The nanobody covers a patch of the bacterial ribosomal silencing factor RsfS where β-strands, carrying both acidic and hydrophobic side chains, lie beside a helical stretch rich in aromatic residues and leucines. All structures and outcomes here are computational predictions, with no experimental measurements behind them.

Target sequence: MTDKLTLTPLERALQCARFALDKKALDVKVLEIGRISSIADYLVLATGRSDKQAQAIADSVKKGLKKYGKVIDMEGLREGNWIVIDYGDVIVHIFREELRSYYDLDGLWSAAGQVAIPAEYLWEGKEGGGE

Starting nanobody: QVQLVESGGGLVQAGGSLRLSCAASRRSLIILIMAWFRQAPGKEREFVAKINIPVGDTTYGDSVKGRFTISRDNAEYLVYLQMDSLKPEDTAVYYCAAGRNGRAGDREEDYDYWGQGTQVTVSS

Modelled complex:
Amino acid sequence: MTDKLTLTPLERALQCARFALDKKALDVKVLEIGRISSIADYLVLATGRSDKQAQAIADSVKKGLKKYGKVIDMEGLREGNWIVIDYGDVIVHIFREELRSYYDLDGLWSAAGQVAIPAEYLWEGKEGGGE
Amino acid sequence: QVQLVESGGGLVQAGGSLRLSCAASRRSLIILIMAWFRQAPGKEREFVAKINIPVGDTTYGDSVKGRFTISRDNAEYLVYLQMDSLKPEDTAVYYCAAGRNGRAGDREEDYDYWGQGTQVTVSS
């Protein structure tokens, strides 16, 4: 583990989901698409409540994955409406909340299996404060 | 942003074949559907075929089913329309279109980017 700088596609997808959730991303899904498409092995879908939160989510993913490899391409960061981070084997899609259902990647990939996200990555049960 | 350029049009005799190409100016993972439409003089633009870029599923207009094949080369950012058994009725300007919505279907308004078109003329 101490010399592990190479992630499997599944490990990379789960780390992307982890770092998105660290910024309180909503509706995070990890989809196994390698059997139905050649574009990647996994997709990670995430939602921010605003353009600024979508950008913060993207930044968290980029920072968290930096030591494991380079981003191949990135689209949409400046506007924060639909940000795509391409790692080759994993593609991350981050939407501003109102655009997630409009573009409907969830529907497009409805045949893909979902990967369970470890419960310790989730933030909803860890939210501080009263109500 | 993304520019689409069609090529491969020309003059061909009835019964012949032609392959159109549509090149995107850059790879974009937000383009989910690419399609071909056509417009004959004096007529409205007509849906020809579409392909789901990430998955590869295809859909065809009724008038071209069995004769036309849409395909993709994601490595080269290209979409093709192979047109076989061409008829004079296939004469039109053929347009490539790209959509960012996974529900894009057979309507012009479903598509966000359009090429300038390439002329196909089928002589009897």
């Amino acid at each position: 583990m101490t010399d592990k700088l190479t992630l499997t596609p599944l490990e990379r997808a789960l780390q992307c989901a982890r770092f998105a959730l660290d910024k309180k991303a909503l509706d995070v899904k990890v989809l196994e698409i390698g059997r139905i498409s050649s574009i990647a092995d996994y997709l990670v879908l995430a939602t921010g409540r605003s353009d600024k939160q979508a950008q913060a989510i993207a930044d968290s993913v980029k920072k968290g994955l930096k030591k494991y490899g380079k981003v191949i391409d990135m689209e949409g960061l400046r506007e924060g409406n639909w940000i795509v981070i391409d790692y080759g084997d994993v593609i991350v899609h981050i939407f501003r909340e109102e655009l997630r259902s409009y573009y409907d990647l969830d529907g497009l990939w409805s045949a893909a299996g979902q990967v369970a996200i470890p419960a310790e990555y989730l933030w909803e049960g860890k939210e501080g404060g009263g109500e | 942003q993304v520019q689409l350029v069609e090529s491969g049009g020309g003059l061909v005799q009835a019964g012949g074949s032609l392959r159109l190409s549509c090149a995107a100016s850059r790879r974009s993972l937000i383009i989910l559907i690419m399609a071909w439409f056509r417009q004959a003089p004096g007529k409205e633009r007509e849906f020809v075929a579409k392909i789901n870029i990430p998955v590869g599923d295809t859909t065809y207009g009724d008038s071209v089913k069995g004769r036309f094949t849409i395909s993709r080369d994601n490595a080269e950012y290209l979409v093709y329309l192979q047109m076989d058994s061409l008829k004079p009725e296939d004469t039109a300007v053929y347009y490539c279109a790209a959509g960012r919505n996974g529900r894009a279907g057979d309507r012009e308004e479903d598509y966000d980017y359009w090429g300038q078109g390439t002329q196909v003329t089928v002589s009897s």

Residues are numbered sequentially along each chain, not by an antibody scheme. Mutations are always in the binder, and each candidate is compared with the parent sequence, the best design so far.

## Serine at 101

Asn101 in CDR3 hydrogen-bonds to the backbone of the target's Tyr102. What happens to binding with serine in place of Asn101?

Predicted binding stays put, and the parent stands. Serine makes the same bond, so either small polar group seems adequate here.

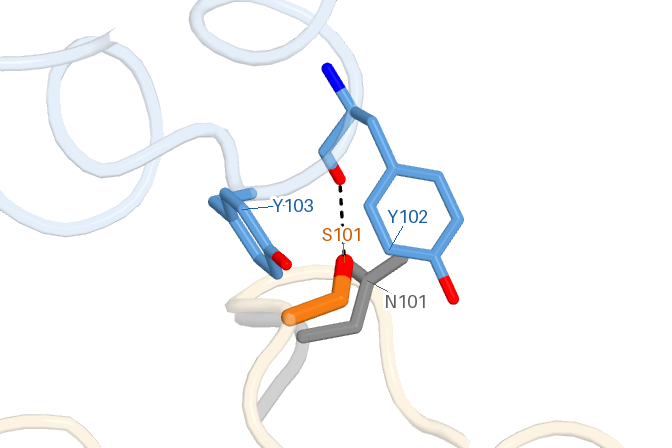
Serine in place of Asn101 near Tyr102 and Tyr103, with the old side chain gray, the new one orange and target residues blue. These views use one predicted model apiece and draw its polar contacts as dashes; a bond that most other predictions lack is treated as absent in the text.

## Phenylalanine at 32

Leu32 in CDR1 rests against the target's Trp82, Leu105 and Leu108. Would phenylalanine in place of Leu32 make the complex more or less stable?

Less stable, by prediction, so it is dropped. The candidate cannot be placed reliably on the target, leaving crowding by the rigid ring as only a guess.

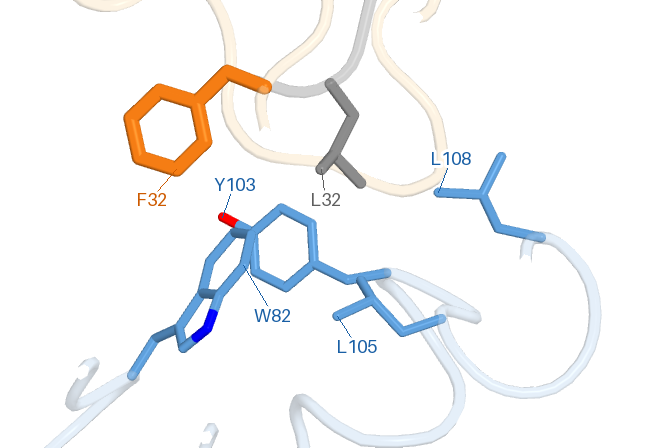
Phenylalanine in place of Leu32, with the target's Trp82, Tyr103, Leu105 and Leu108.

## Tryptophan at 55

Val55 in CDR2 leans on the target's Trp109. Is tryptophan in place of Val55 favourable for binding?

No, it is predicted to be unfavourable, and valine stays. The binding geometry is uncertain, but the indole may be too bulky.

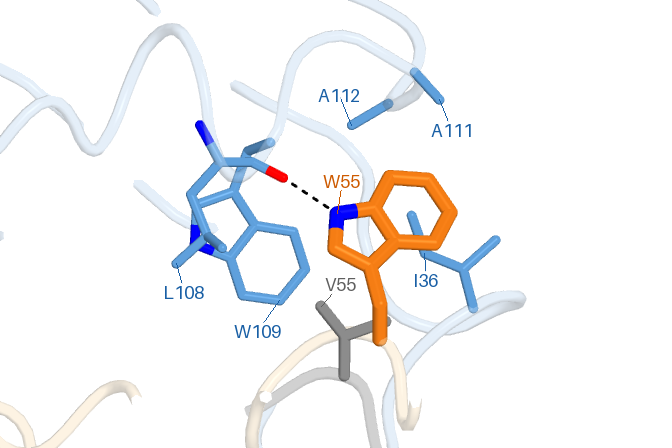
Tryptophan in place of Val55, with the target's Ile36, Leu108 and Trp109.

## Alanine at 55

Does alanine in place of Val55, the residue against the target's Trp109, undermine what the parent does well?

Yes, predicted binding suffers, and valine stays. Again no trustworthy arrangement emerges. A methyl group may offer too little surface, suggesting a preference for intermediate size.

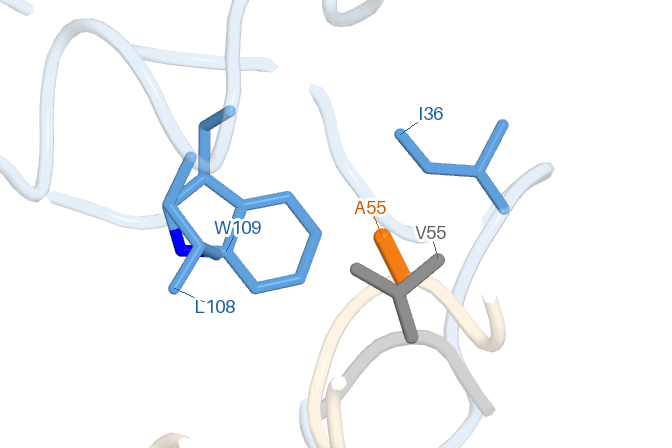
Alanine in place of Val55, with the target's Ile36, Leu108 and Trp109.

## Alanine at 102

Gly102 in CDR3 shares a backbone hydrogen bond with the target's Tyr103. What would you expect from alanine in place of Gly102?

Expect stronger binding, probably; this becomes the parent sequence. Alanine trades that bond for contact with the target's Leu108, while the binder's Arg103 gains a bond to the backbone of the target's Tyr102. The methyl plausibly adds hydrophobic packing and steadies the loop.

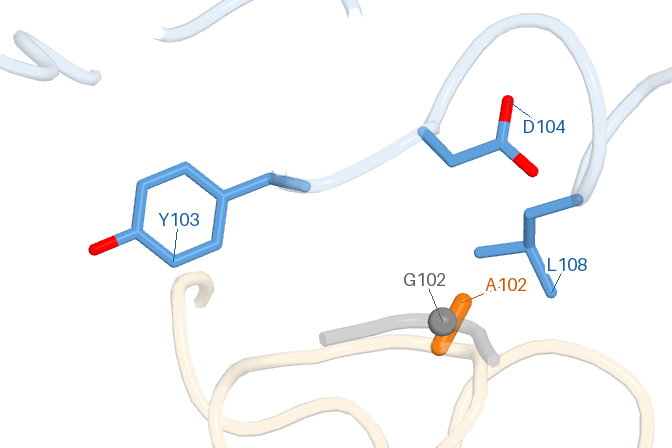
Alanine in place of Gly102, with the target's Tyr103, Asp104 and Leu108.

## Positions 30 and 110

Ile30 in CDR1 touches the target's Trp82, while Asp110 in CDR3 has no lasting target contact. How does binding respond to arginine in place of Ile30 with glutamate in place of Asp110?

Predicted binding increases greatly, and both mutations carry forward. Arg30 lies along the target's Glu75, Trp82 and Val84, forming a salt bridge with Glu75 and a hydrogen bond to the Trp82 backbone. Glu110 still makes no steady contact. Arginine is the likelier contributor, though this candidate cannot separate them.

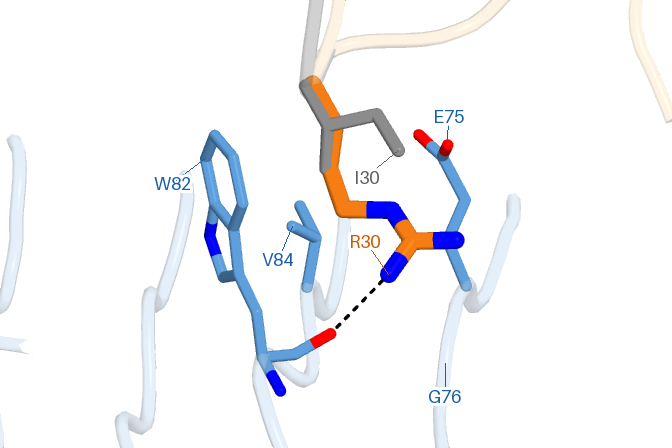
Arginine in place of Ile30, with the target's Glu75, Trp82 and Val84.

## Methionine at 30

Arg30 both packs against and bonds to the target's strands. Would methionine in place of Arg30 alter the complex's stability?

It is modelled as about equally stable, so arginine stays. Methionine covers the target's Glu75, Trp82 and Val84 without either polar bond, suggesting that the charge is dispensable.

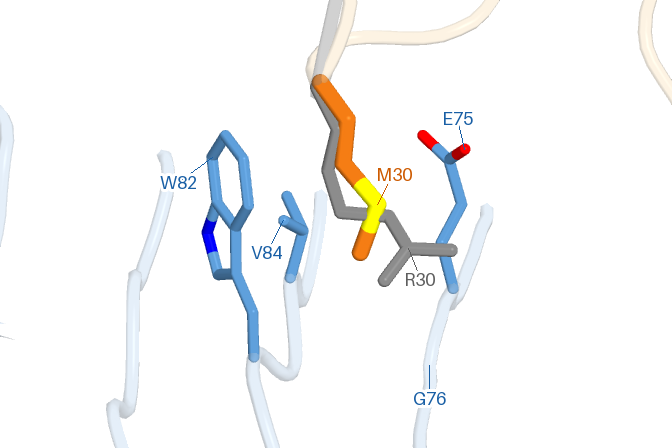
Methionine in place of Arg30, with the target's Glu75, Trp82 and Val84.

## Glycine at 28

Ser28 in CDR1 hydrogen-bonds to the target's Glu75. Is glycine in place of Ser28 a favourable change?

No, the prediction is unfavourable, and serine stays. Glycine only grazes Glu75. The binder's Leu29 shifts from the target's Ile91 toward Asp73 and Glu75, and its Ala102 loses the target's Leu108. The hydroxyl probably helps anchor the loop.

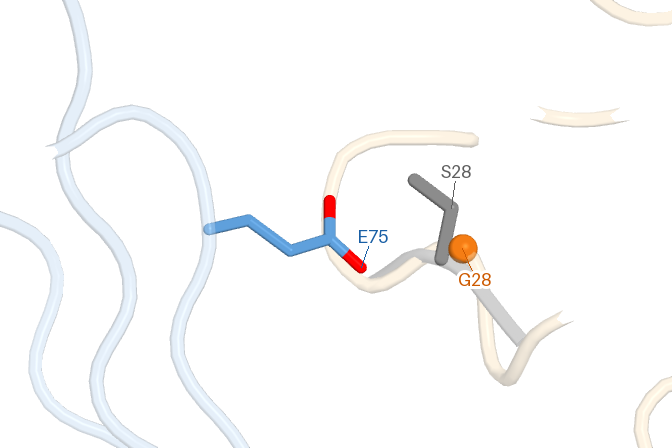
Glycine in place of Ser28, with the target's Glu75.

## Threonine at 29

Leu29 in CDR1 contacts the target's Val84, Asp86 and Ile91, and its backbone bonds to Glu75. Does threonine in place of Leu29 undermine the parent?

No, predicted binding keeps pace, though leucine is retained. Threonine loses only the Asp86 contact, and the remaining packing and backbone bond apparently suffice.

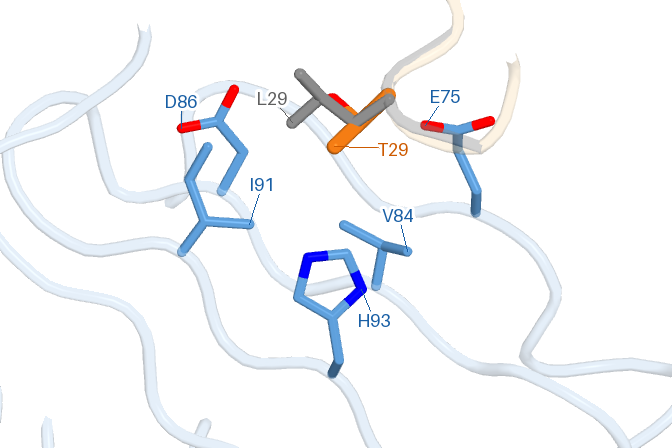
Threonine in place of Leu29, with the target's Glu75, Val84, Asp86 and Ile91.

## Histidine at 100

In the current parent, Arg100 in CDR3 just brushes the target's Trp82 and Tyr103. What should histidine in place of Arg100 do?

Expect roughly unchanged binding, and no new parent. The ring settles against both aromatics, but the binder's Leu32 loses the target's Leu108, perhaps cancelling any benefit.

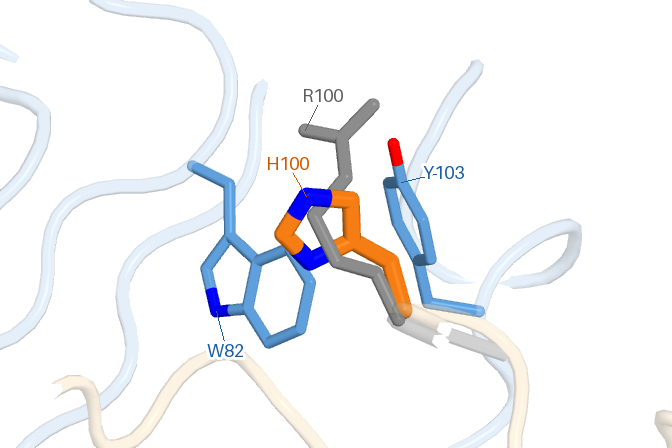
Histidine in place of Arg100, with the target's Trp82 and Tyr103.

## Asparagine at 32

Leu32 currently touches the target's Trp82 and Leu108. What happens to binding with asparagine in place of Leu32?

Computed binding holds level, and leucine stays. Asparagine, similar in size, keeps only Leu108. CDR3 gains contacts with the target's Tyr102 and Tyr103 while losing one hydrogen bond, which may compensate overall.

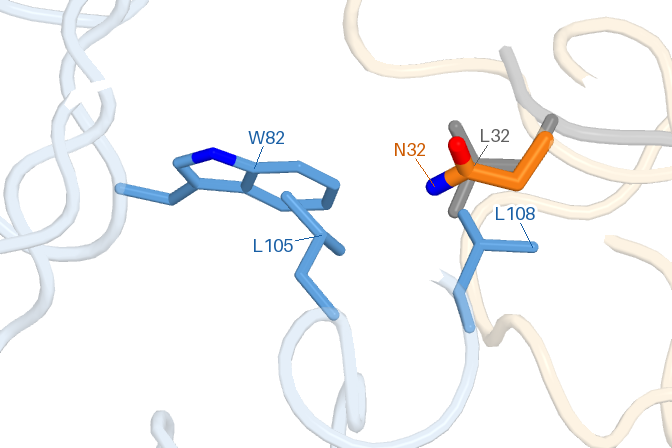
Asparagine in place of Leu32, with the target's Trp82, Leu105 and Leu108.

## Serine at 30

Arg30 spans the target's Glu75, Trp82 and Val84. Would serine in place of Arg30 leave the complex more or less stable?

About equally stable in the model, so the parent stands. Serine hydrogen-bonds to Glu75 and touches Trp82. The binder's Arg100 also settles on Trp82, while its Arg103 loses a hydrogen bond. Engaging Glu75 may matter more than length.

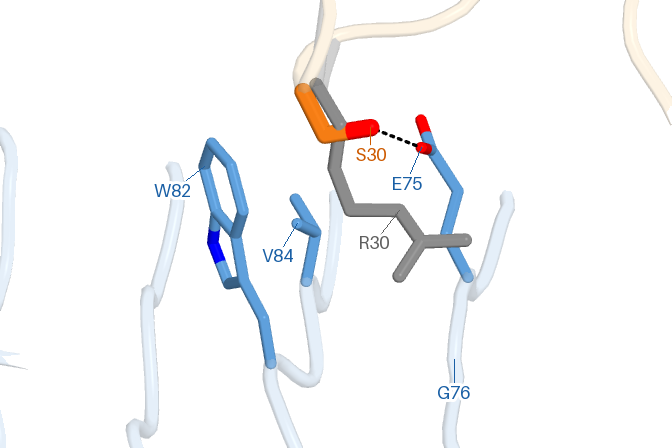
Serine in place of Arg30, with the target's Glu75, Trp82 and Val84.

## Phenylalanine at 54

Pro54 in CDR2 sits against the target's Trp109, and its backbone bonds to Ser37. Is phenylalanine in place of Pro54 favourable?

The prediction is neutral, and proline stays. Phenylalanine keeps both interactions and reaches the target's Ile39, with further contacts appearing in CDR1 and CDR3. These additions do not explain the flat result.

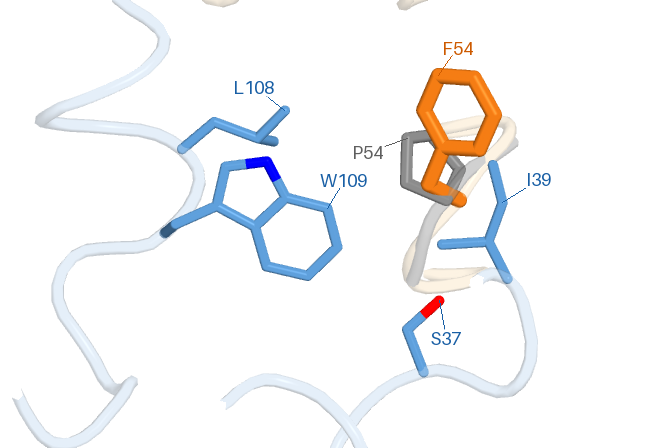
Phenylalanine in place of Pro54, with the target's Ser37, Ile39 and Trp109.

## Glycine at 100

Arg100 only skims the target's Trp82 and Tyr103. Does glycine in place of Arg100 undermine the parent?

Yes, predicted binding falls, so arginine remains. Glycine is similarly remote, but the binder's Asn101 and Arg103 both lose their bonds to the backbone of the target's Tyr102. Glycine probably loosens CDR3.

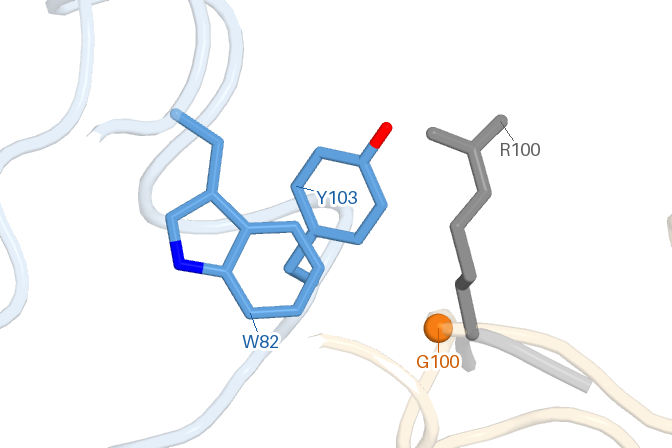
Glycine in place of Arg100, with the target's Trp82 and Tyr103.

## Positions 55 and 100

Val55 contacts the target's Trp109, and Arg100 lightly touches Trp82 and Tyr103. What would you expect from leucine in place of Val55 with phenylalanine in place of Arg100?

Expect about the same binding; neither is adopted. Leucine adds the target's Leu108, and phenylalanine packs against Trp82 and Tyr103. Both seem to fit, although opposing effects could be hidden.

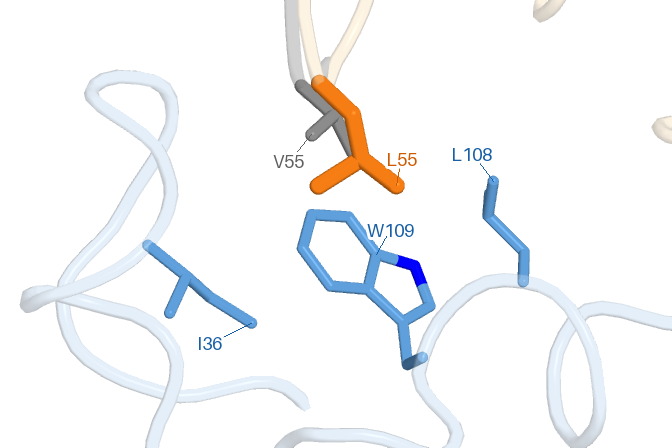
Leucine in place of Val55, with the target's Ile36, Leu108 and Trp109.

## Serine at 101 revisited

Asn101 still bonds to the backbone of the target's Tyr102, but the parent now carries Arg30, Ala102 and Glu110. What does serine in place of Asn101 do to binding?

Predicted binding increases, making this the parent sequence. Serine keeps the bond and also nestles against Tyr102. The binder's Ala102 gains a backbone bond with the target's Tyr103 and contact with Asp104, though its Arg103 loses the Tyr102 bond. Since this mutation was neutral earlier, its benefit seems to depend on context, perhaps the neighbouring alanine.

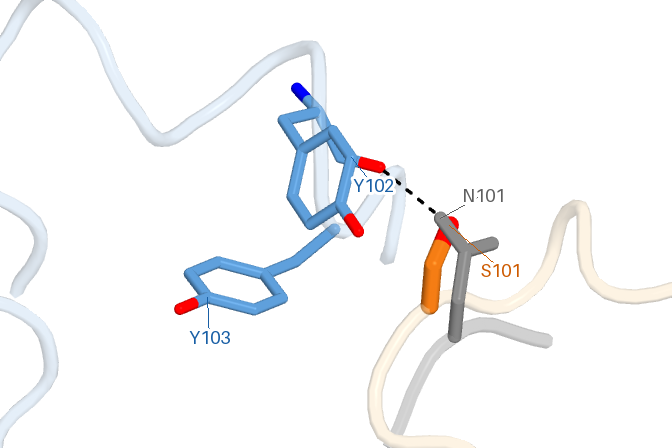
Serine in place of Asn101, with the target's Tyr102 and Tyr103.

## Positions 27 and 102

Arg27 in CDR1 forms a salt bridge with the target's Asp86. Ala102 touches the target's Asp104 and Leu108 and bonds to the Tyr103 backbone. How stable is the complex with lysine in place of Arg27 and arginine in place of Ala102?

Far less stable, by prediction, and both are discarded. Lysine preserves its bridge. Arg102 bridges to Asp104 and touches Gly107 and Leu108, but loses the backbone bond. The binder's Ser101 loses its hold on the target's Tyr102, although Arg103 regains a bond there. Bulk at 102 may displace the loop, but lysine cannot be cleared.

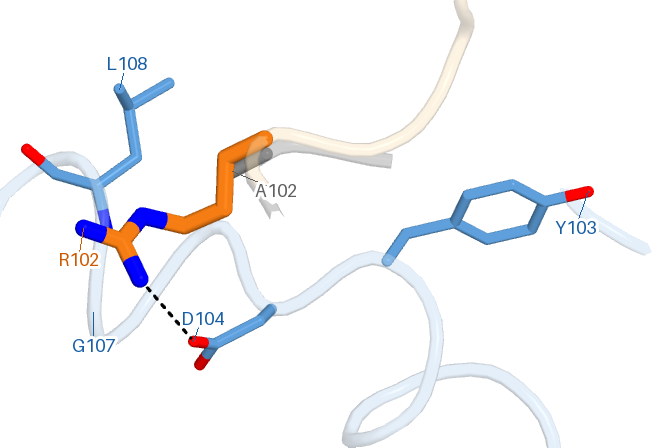
Arginine in place of Ala102, with the target's Tyr103, Asp104, Gly107 and Leu108.

## Valine at 30

Arg30 engages the target's Glu75, Trp82 and Val84. Is valine in place of Arg30 favourable for binding?

No, it is computed to be unfavourable, and arginine stays. Like the original isoleucine, valine touches only Trp82. Arginine, methionine and serine all reach Glu75, which may be the distinction.

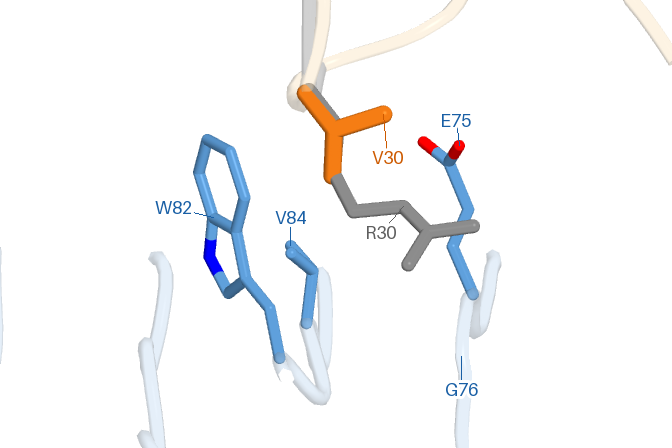
Valine in place of Arg30, with the target's Glu75, Trp82 and Val84.

The best design overall carries Arg30, Ser101, Ala102 and Glu110. It is predicted to bind far better than the starting nanobody, with a confidently modelled interface.

Final sequence: QVQLVESGGGLVQAGGSLRLSCAASRRSLRILIMAWFRQAPGKEREFVAKINIPVGDTTYGDSVKGRFTISRDNAEYLVYLQMDSLKPEDTAVYYCAAGRSARAGDREEEYDYWGQGTQVTVSS

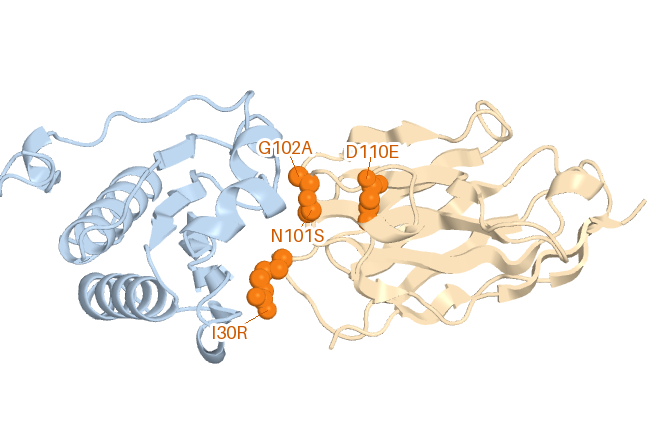
The final complex, with the target pale blue, the binder pale orange and the mutated side chains as orange spheres.

On the target's strands, the predictions favour a binder that engages Glu75 through Ser28, the backbone of residue 29 and an arginine, methionine or serine at 30. Leucine or threonine at 29 covers the target's Val84 and Ile91, while the binder's Arg27 pairs with Asp86. Around the target's Leu108 and Trp109, they favour medium-sized side chains at binder positions 32 and 55, with room for a ring at 54. Along the target's Tyr102 to Asp104, they favour small residues, Ser101 and Ala102, that allow backbone hydrogen bonds, followed by Arg103 bridging to Asp104.

The predictions argue against glycine at 28 or 100, valine and probably isoleucine at 30, and possibly a long side chain at 102. Phenylalanine at 32 and either extreme of size at 55 also fare poorly, for less certain structural reasons.